# Varying a minibinder against DNA primase

The target was DNA primase from Mycobacteriales, possibly a single domain of it.

Target sequence: MAGRPHGFMLGYGLACWDLDNVIDDDGVLHDDADQVLREVGDAAVWVERSMSGRGLHVFVWGDGDARVGEHISYYSRSRFIVVTGNRYRR

Starting binder: MLVLRVTFTKDEAVVNYEDGSEEVIELRLPPSAAGLSPARRRRLLRRIRLRAFNYFIDLVRESYRLSQ

The predicted pose of the binder on its target:
Amino acid sequence: MAGRPHGFMLGYGLACWDLDNVIDDDGVLHDDADQVLREVGDAAVWVERSMSGRGLHVFVWGDGDARVGEHISYYSRSRFIVVTGNRYRR
Amino acid sequence: MLVLRVTFTKDEAVVNYEDGSEEVIELRLPPSAAGLSPARRRRLLRRIRLRAFNYFIDLVRESYRLSQ
Repeated sequence: MAGRPHGFMLGYGLACWDLDNVIDDDGVLHDDADQVLREVGDAAVWVERSMSGRGLHVFVWGDGDARVGEHISYYSRSRFIVVTGNRYRR
Repeated sequence: MLVLRVTFTKDEAVVNYEDGSEEVIELRLPPSAAGLSPARRRRLLRRIRLRAFNYFIDLVRESYRLSQ
């Protein structure tokens, strides 16, 4: 049954940087997304490509307030994030 | 039975399956942790949760393979 979402409901310490449209056609990472990955560093629990392949989900342990931007968002509660399993490594 | 969603709560993981059933898995510290500092207990709980997270990632990836 293709297309059914599988993933995690964020909360109680599980958070995610949701990086939208941050990988271009050449596979080059947007500067702001690169900065997030550098700042998170070894704290990343799991990093994967989104369903489109142009975004990233960066799972971390955290409980900060949500930050919503055009390409760079962070959620820590009350949000479902689809897990693709498509691991991303720079 | 395919996993639809995993939710961590305070000391549990709630697993929802495609057929509407639900499983609650306790992610409790072992009794030996009672003597640990709050910081050490937090680190141990993170390790327990990390193992559960990785297990559920594997289950979700397998679900995608089976659903294709």

Every structure and binding outcome here was computed, and none was measured in an experiment.

1. R61N shortened a residue in the binder's second helix that lay against target Gly85 and hydrogen-bonded to its backbone. Predicted binding was essentially unchanged, and the starting design was kept. Asn61 lost the packing but retained the hydrogen bond, which may have been enough.

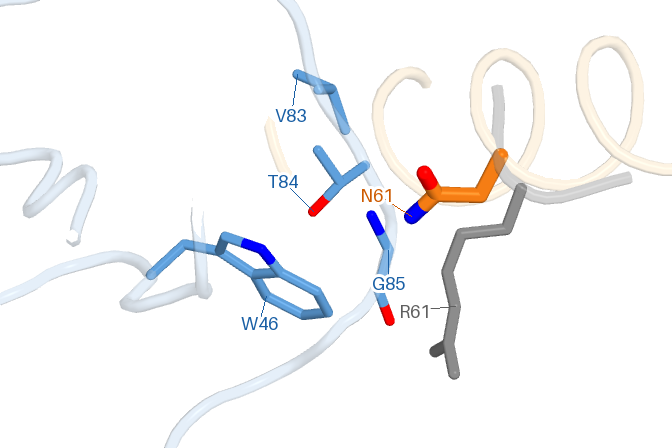
R61N, with the old side chain in gray, the new one in orange, and target Trp46, Val83, Thr84 and Gly85 in blue. In every panel, a dashed line is a polar contact in that particular model; the text goes by what most predictions agree on, which may be fewer bonds.

2. F8W+R49L+F53S+Y64H altered the binder's first strand and second helix. On the strand, Phe8 had touched target Phe8 and Leu14. On the helix, Arg49 had engaged target Tyr12 and Trp61, Phe53 had filled a pocket lined by target Phe8, Leu14, Val45, Trp46 and Phe59, and Tyr64 had met target His6, Val83 and Thr84. Predicted affinity fell, and the mutant could not be placed reliably on the target. Emptying the pocket is a plausible cause, though the edits' effects cannot be separated.

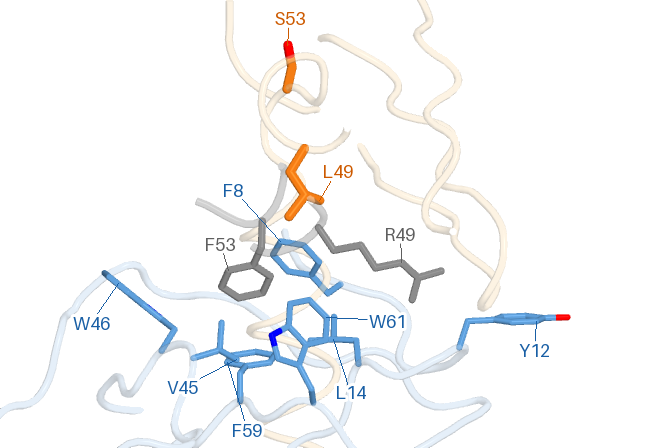
F53S and R49L laid onto the earlier pose, with target residues including Phe8, Tyr12, Trp46 and Trp61.

3. S67Q lengthened a residue near the binder's C-terminus that rested on target Met1. Predicted affinity held level, so the edit was set aside. Gln67 only grazed target Arg4 and His6, probably too lightly to matter.

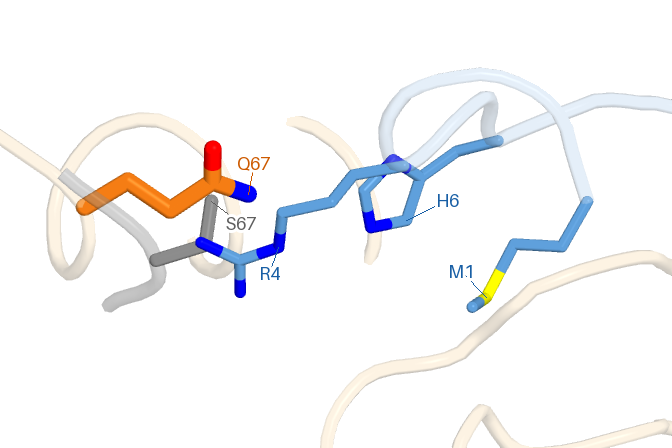
S67Q beside target Met1, Arg4 and His6.

4. I57V trimmed a carbon from a binder helix residue nestled against target Phe8, Trp46 and Val83. The mutant was a poorer predicted binder, with no dependable bound arrangement. Valine may be too short to fill this hydrophobic patch.

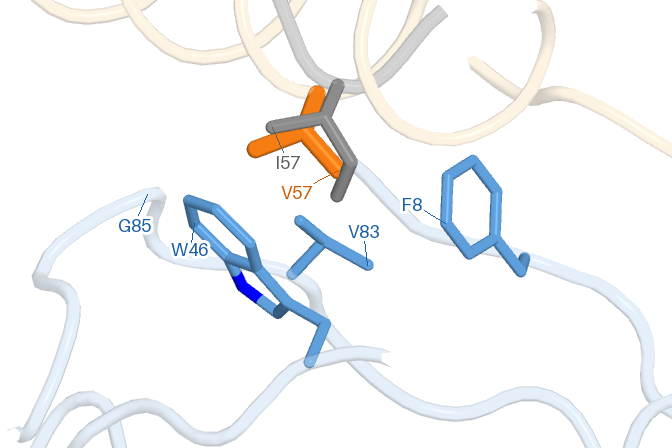
I57V with target Phe8, Trp46, Val83 and Gly85.

5. S67M put a flexible, nonpolar side chain in place of the binder serine next to target Met1. There was no clear predicted gain or loss, and serine stayed. Met67 lay against target Gly3, which offers little surface to bury.

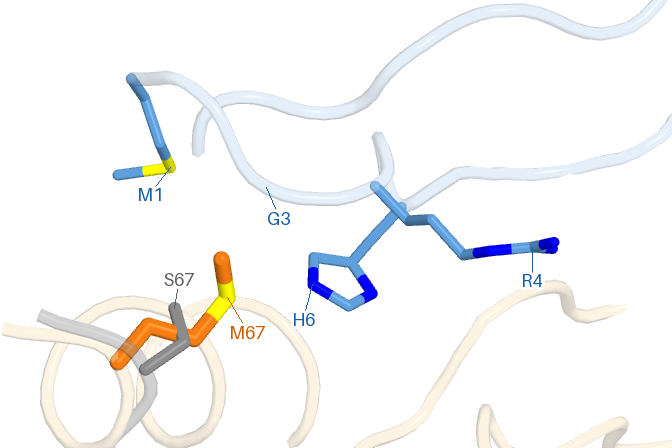
S67M near target Met1, Gly3, Arg4 and His6.

6. Y64W enlarged a ring on the binder helix that touched target His6 and Thr84 and hydrogen-bonded to the backbone of target Val83. Predicted binding stayed about the same, and the edit was not kept. Trp64 preserved the hydrogen bond while contacting target Pro5, His6 and Met51, apparently an even trade.

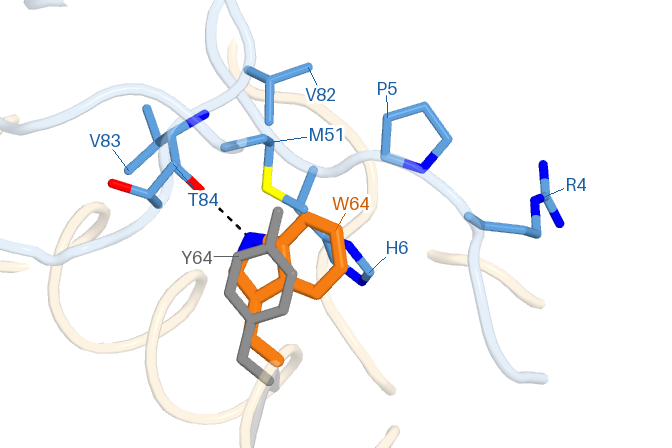
Y64W among target Pro5, His6, Met51, Val83 and Thr84.

7. F53E swapped in glutamate for the binder ring surrounded by target Phe8, Leu14, Val45, Trp46 and Phe59. The edit was predicted to diminish binding, and the binder's placement became uncertain. A carboxylate is costly to strip of water, and this greasy pocket probably offered nothing in return.

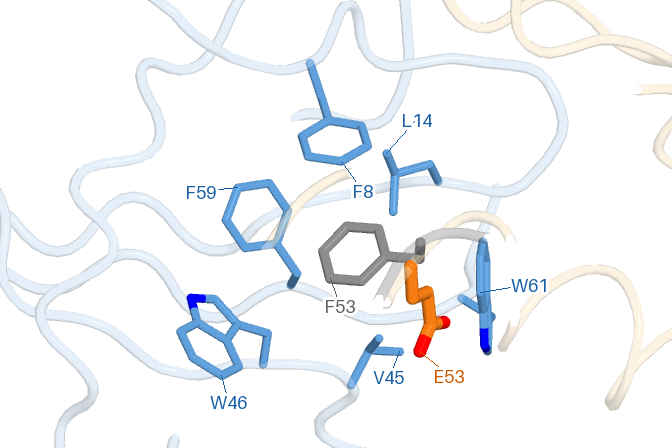
F53E laid onto the earlier pose, with target Phe8, Leu14, Val45, Trp46, Phe59 and Trp61.

8. S67F brought an aromatic ring to the binder position that touched target Met1. Predicted affinity hardly moved, so the starting design stood. Phe67 settled against target Ala2 and Gly3. With glutamine and methionine also neutral here, contact with the target's N-terminus seemed to count for little.

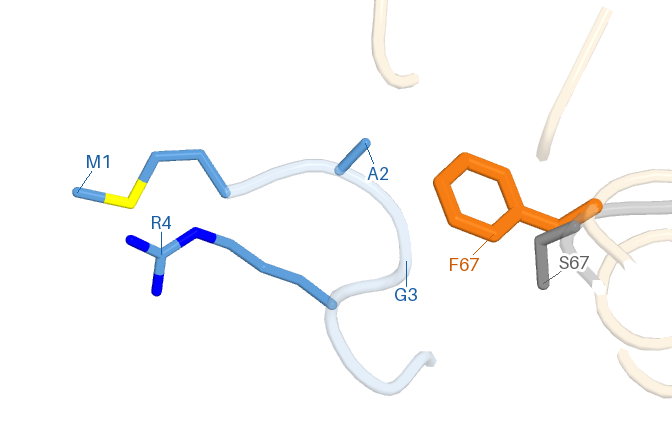
S67F alongside target Met1, Ala2, Gly3 and Arg4.

9. R46D reversed the charge of a binder helix residue that just brushed target Trp61. Predicted binding was much as before, and arginine was retained. Asp46 made no lasting contact with the target, but there had probably been little to lose.

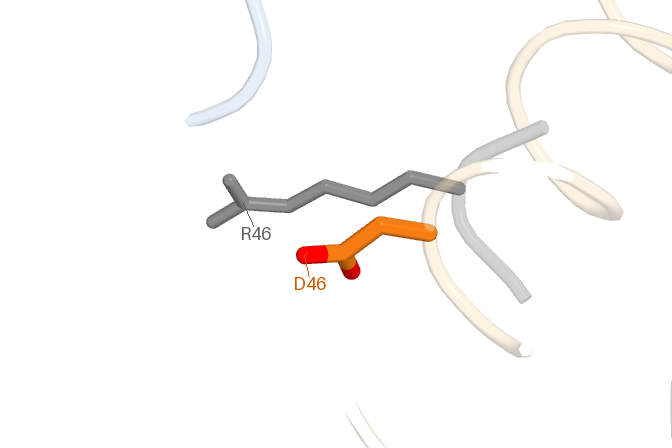
R46D, with no target residue close enough to be drawn.

10. Y64D replaced the binder tyrosine that engaged target His6, Val83 and Thr84 with a short acid. The mutant was a comparable predicted binder and was not carried forward. Asp64 only skimmed target Thr84, suggesting that the tyrosine's packing and hydrogen bond mattered less than their appearance implied.

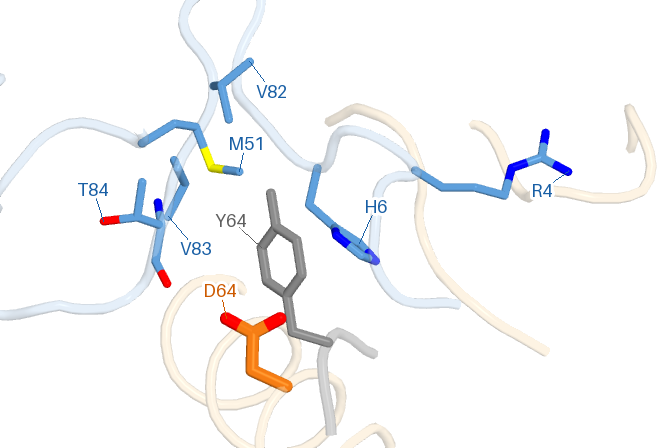
Y64D with target His6, Met51, Val83 and Thr84.

11. L50T placed a smaller, polar residue where a leucine on the binder helix had leaned on target Trp61. Predicted affinity rose sharply, making this the best design so far. Thr50 formed a hydrogen bond to that tryptophan. A hydroxyl can pair with the indole NH, and this directional contact probably suited the site better than leucine's bulk.

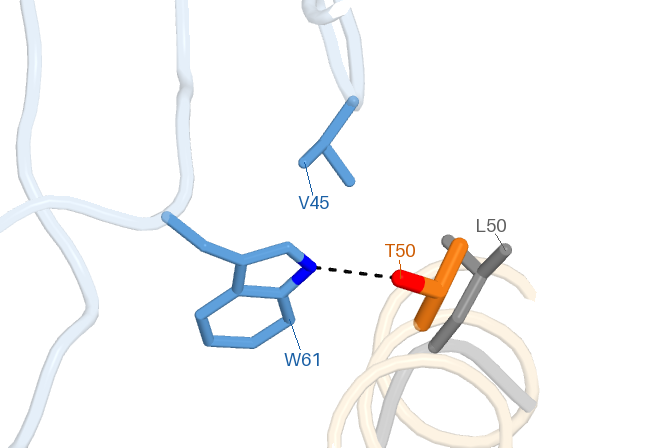
L50T next to target Val45 and Trp61.

12. R5H+R46M+F53W+V60L was built on the Thr50 design. There, binder strand residue Arg5 touched target Phe80, while on the helix Arg46 met target Trp61, Phe53 occupied its pocket, and Val60 contacted target His6 and Val83. The result was a large predicted loss. His5 and Met46 kept the same partners, Trp53 added target Trp61, and Leu60 exchanged target Val83 for Gly7 and Phe8. Elsewhere, binder Lys10 left target Tyr12, and binder Arg61 left target Trp46 and Gly85. The bulkier residues may have crowded the interface, but no single edit can be blamed.

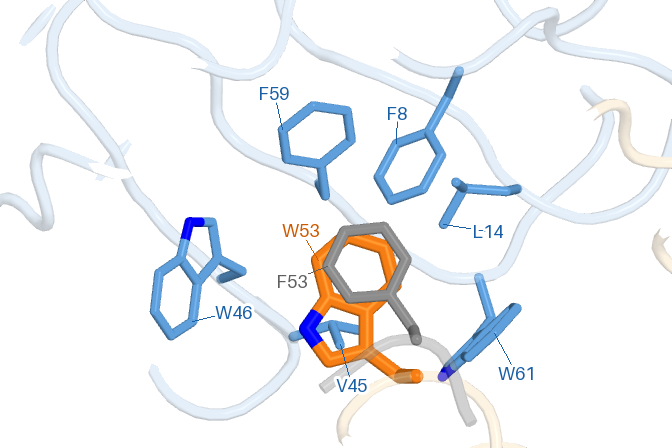
F53W amid target Phe8, Leu14, Val45, Trp46, Phe59 and Trp61.

13. E18Y changed a binder loop residue linked to target Arg4 by a backbone hydrogen bond. It was predicted to boost binding and joined L50T in the best design so far. Tyr18 lay along target Arg4, Pro5 and His6 and hydrogen-bonded to the proline's backbone. The ring likely helped by covering more of this target loop while still offering a polar group.

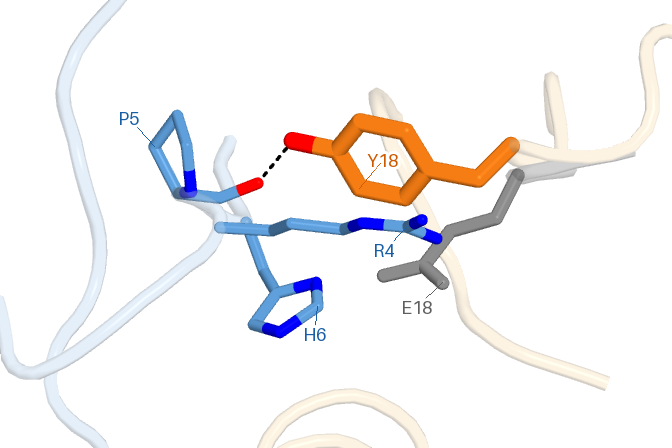
E18Y beside target Arg4, Pro5 and His6.

14. F8E introduced an acid on the binder's first strand, where phenylalanine had sat against target Phe8, Leu14 and Trp61. Predicted binding was greatly reduced. Glu8 made only glancing contact with target Tyr12, the binder shifted, and its Val6 lost the backbone hydrogen bonds to target Gly7 and Met9. New contacts from binder Leu2 and Val3 did not compensate. The ring probably helped hold the paired strands in register.

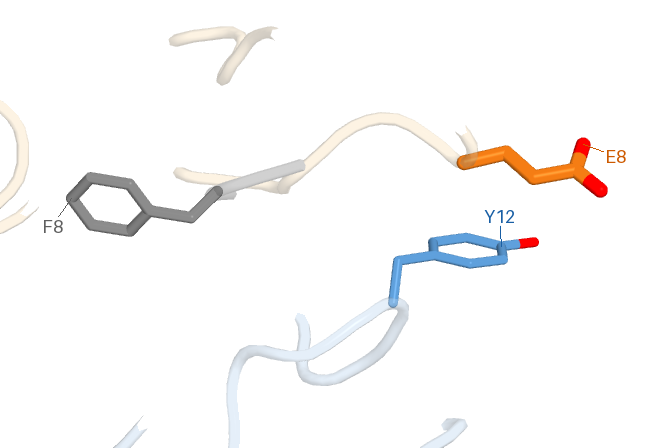
F8E near target Tyr12, with the old binder laid onto the new pose.

15. R49H replaced a binder helix arginine that rested on target Trp61 and hydrogen-bonded to the backbone of target Tyr12. Predicted affinity fell. His49 still touched the tryptophan but lost the hydrogen bond, presumably for lack of reach. Added packing by binder Phe53 and Tyr64 did not make up the difference.

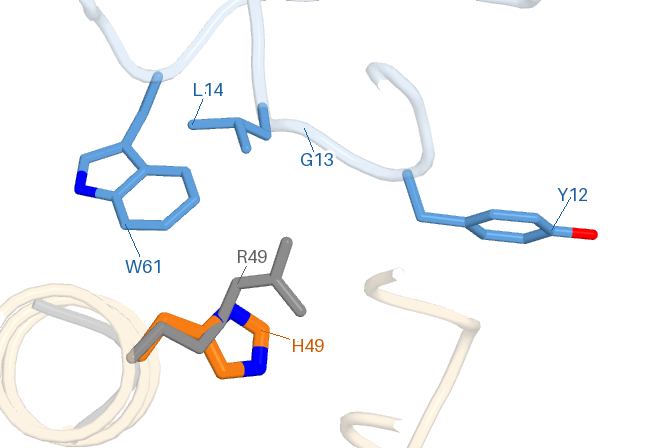
R49H with target Tyr12, Gly13, Leu14 and Trp61.

16. K10E flipped the charge of a binder loop residue lying on target Tyr12. This mutant was a poorer predicted binder. Glu10 still touched that tyrosine, and binder Leu2 and Phe53 even gained partners, so the contacts do not explain the result.

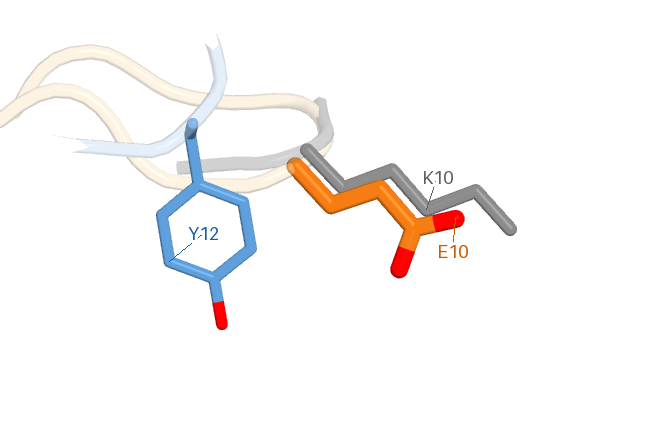
K10E next to target Tyr12.

17. V60I added a carbon to a binder helix residue in contact with target His6 and Val83. Predicted binding improved, and the mutant became the best design so far. Ile60 kept both partners and also reached target Gly7 and Phe8, while binder Leu2 and Tyr64 picked up target Arg4 and Val83, respectively. Isoleucine seems to have filled spare room without giving up target Val83, a contact that leucine had lost in mutant 12.

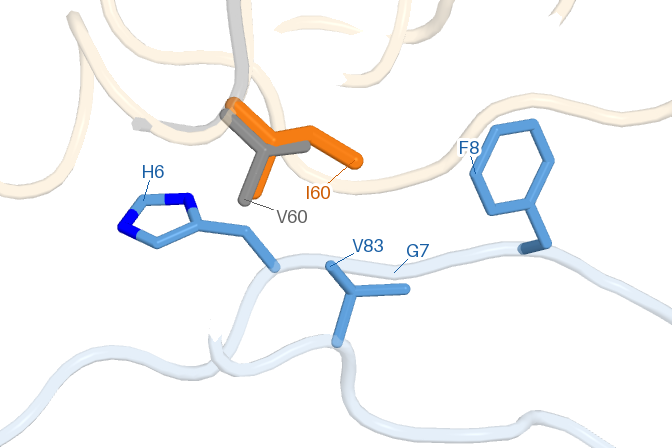
V60I among target His6, Gly7, Phe8 and Val83.

18. L4H+T9L+E12A+I57M spanned several parts of the binder. Leu4 had paired its backbone with target Gly7, loop residue Thr9 had brushed target Tyr12, Glu12 on the second strand had no regular target partner, and Ile57 had touched target Phe8 and Trp46. Together the edits brought a predicted gain, and all were carried forward. His4 kept the backbone pairing, Leu9 sat more fully on target Tyr12, Ala12 stayed out of the interface, and Met57 added target Val83. Binder Leu2 and Tyr64 lost their newly acquired packing. Better nonpolar coverage by Leu9 or Met57 could explain the gain, but neither was tested alone.

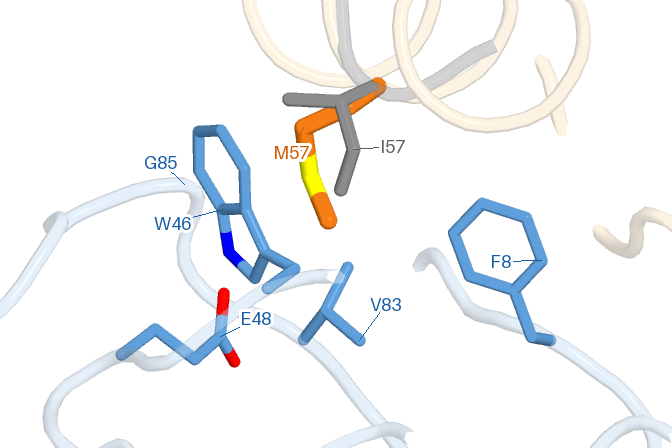
I57M with target Phe8, Trp46, Glu48, Val83 and Gly85.

19. F8K substituted lysine for the binder ring that contacted target Phe8, Leu14 and Trp61. Predicted affinity fell steeply, and the edit was dropped. Lys8 touched target Tyr12 and Leu14 and hydrogen-bonded with the backbones of target Met9 and Tyr12. However, binder Leu9 and Arg49 lost their hold on target Tyr12, and binder Tyr18 no longer packed against target Pro5. As with glutamate, a charged side chain apparently could not stand in for a ring among aromatic neighbors.

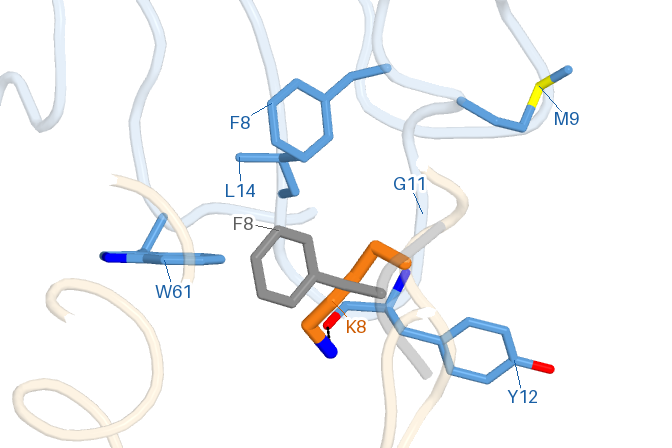
F8K near target Phe8, Met9, Tyr12, Leu14 and Trp61.

The best design overall was mutant 18, a far better predicted binder than the start. It carried L4H+T9L+E12A+E18Y+L50T+I57M+V60I.

Final binder: MLVHRVTFLKDAAVVNYYDGSEEVIELRLPPSAAGLSPARRRRLLRRIRTRAFNYFMDLIRESYRLSQ

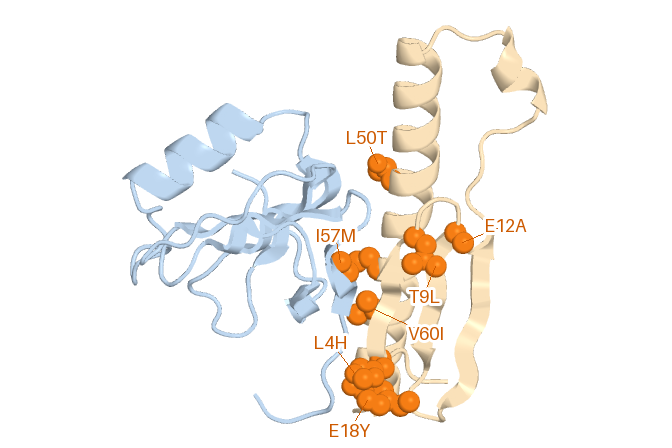
The final complex, with the target in pale blue, the binder in pale orange, and side chains that differ from the start as orange spheres.

The predictions favor a binder that pairs a strand with target Gly7 and Met9, through the backbone at binder positions 4 and 6, and lays a helix over the neighboring hydrophobic surface. In that core they favor phenylalanine at binder positions 8 and 53, isoleucine or methionine at 57, and isoleucine at 60. Around it they favor threonine at 50 to hydrogen-bond with target Trp61, arginine at 49 to reach the backbone of target Tyr12, tyrosine at 18 to cover target Arg4 through His6, and lysine over glutamate at 10.

Binder positions 46, 61, 64 and 67 tolerated the single edits tried. The predictions argue against putting a charge at 8 or 53 or shortening 49 or 57, and, less certainly, against crowding the core with tryptophan at 53 and leucine at 60 together.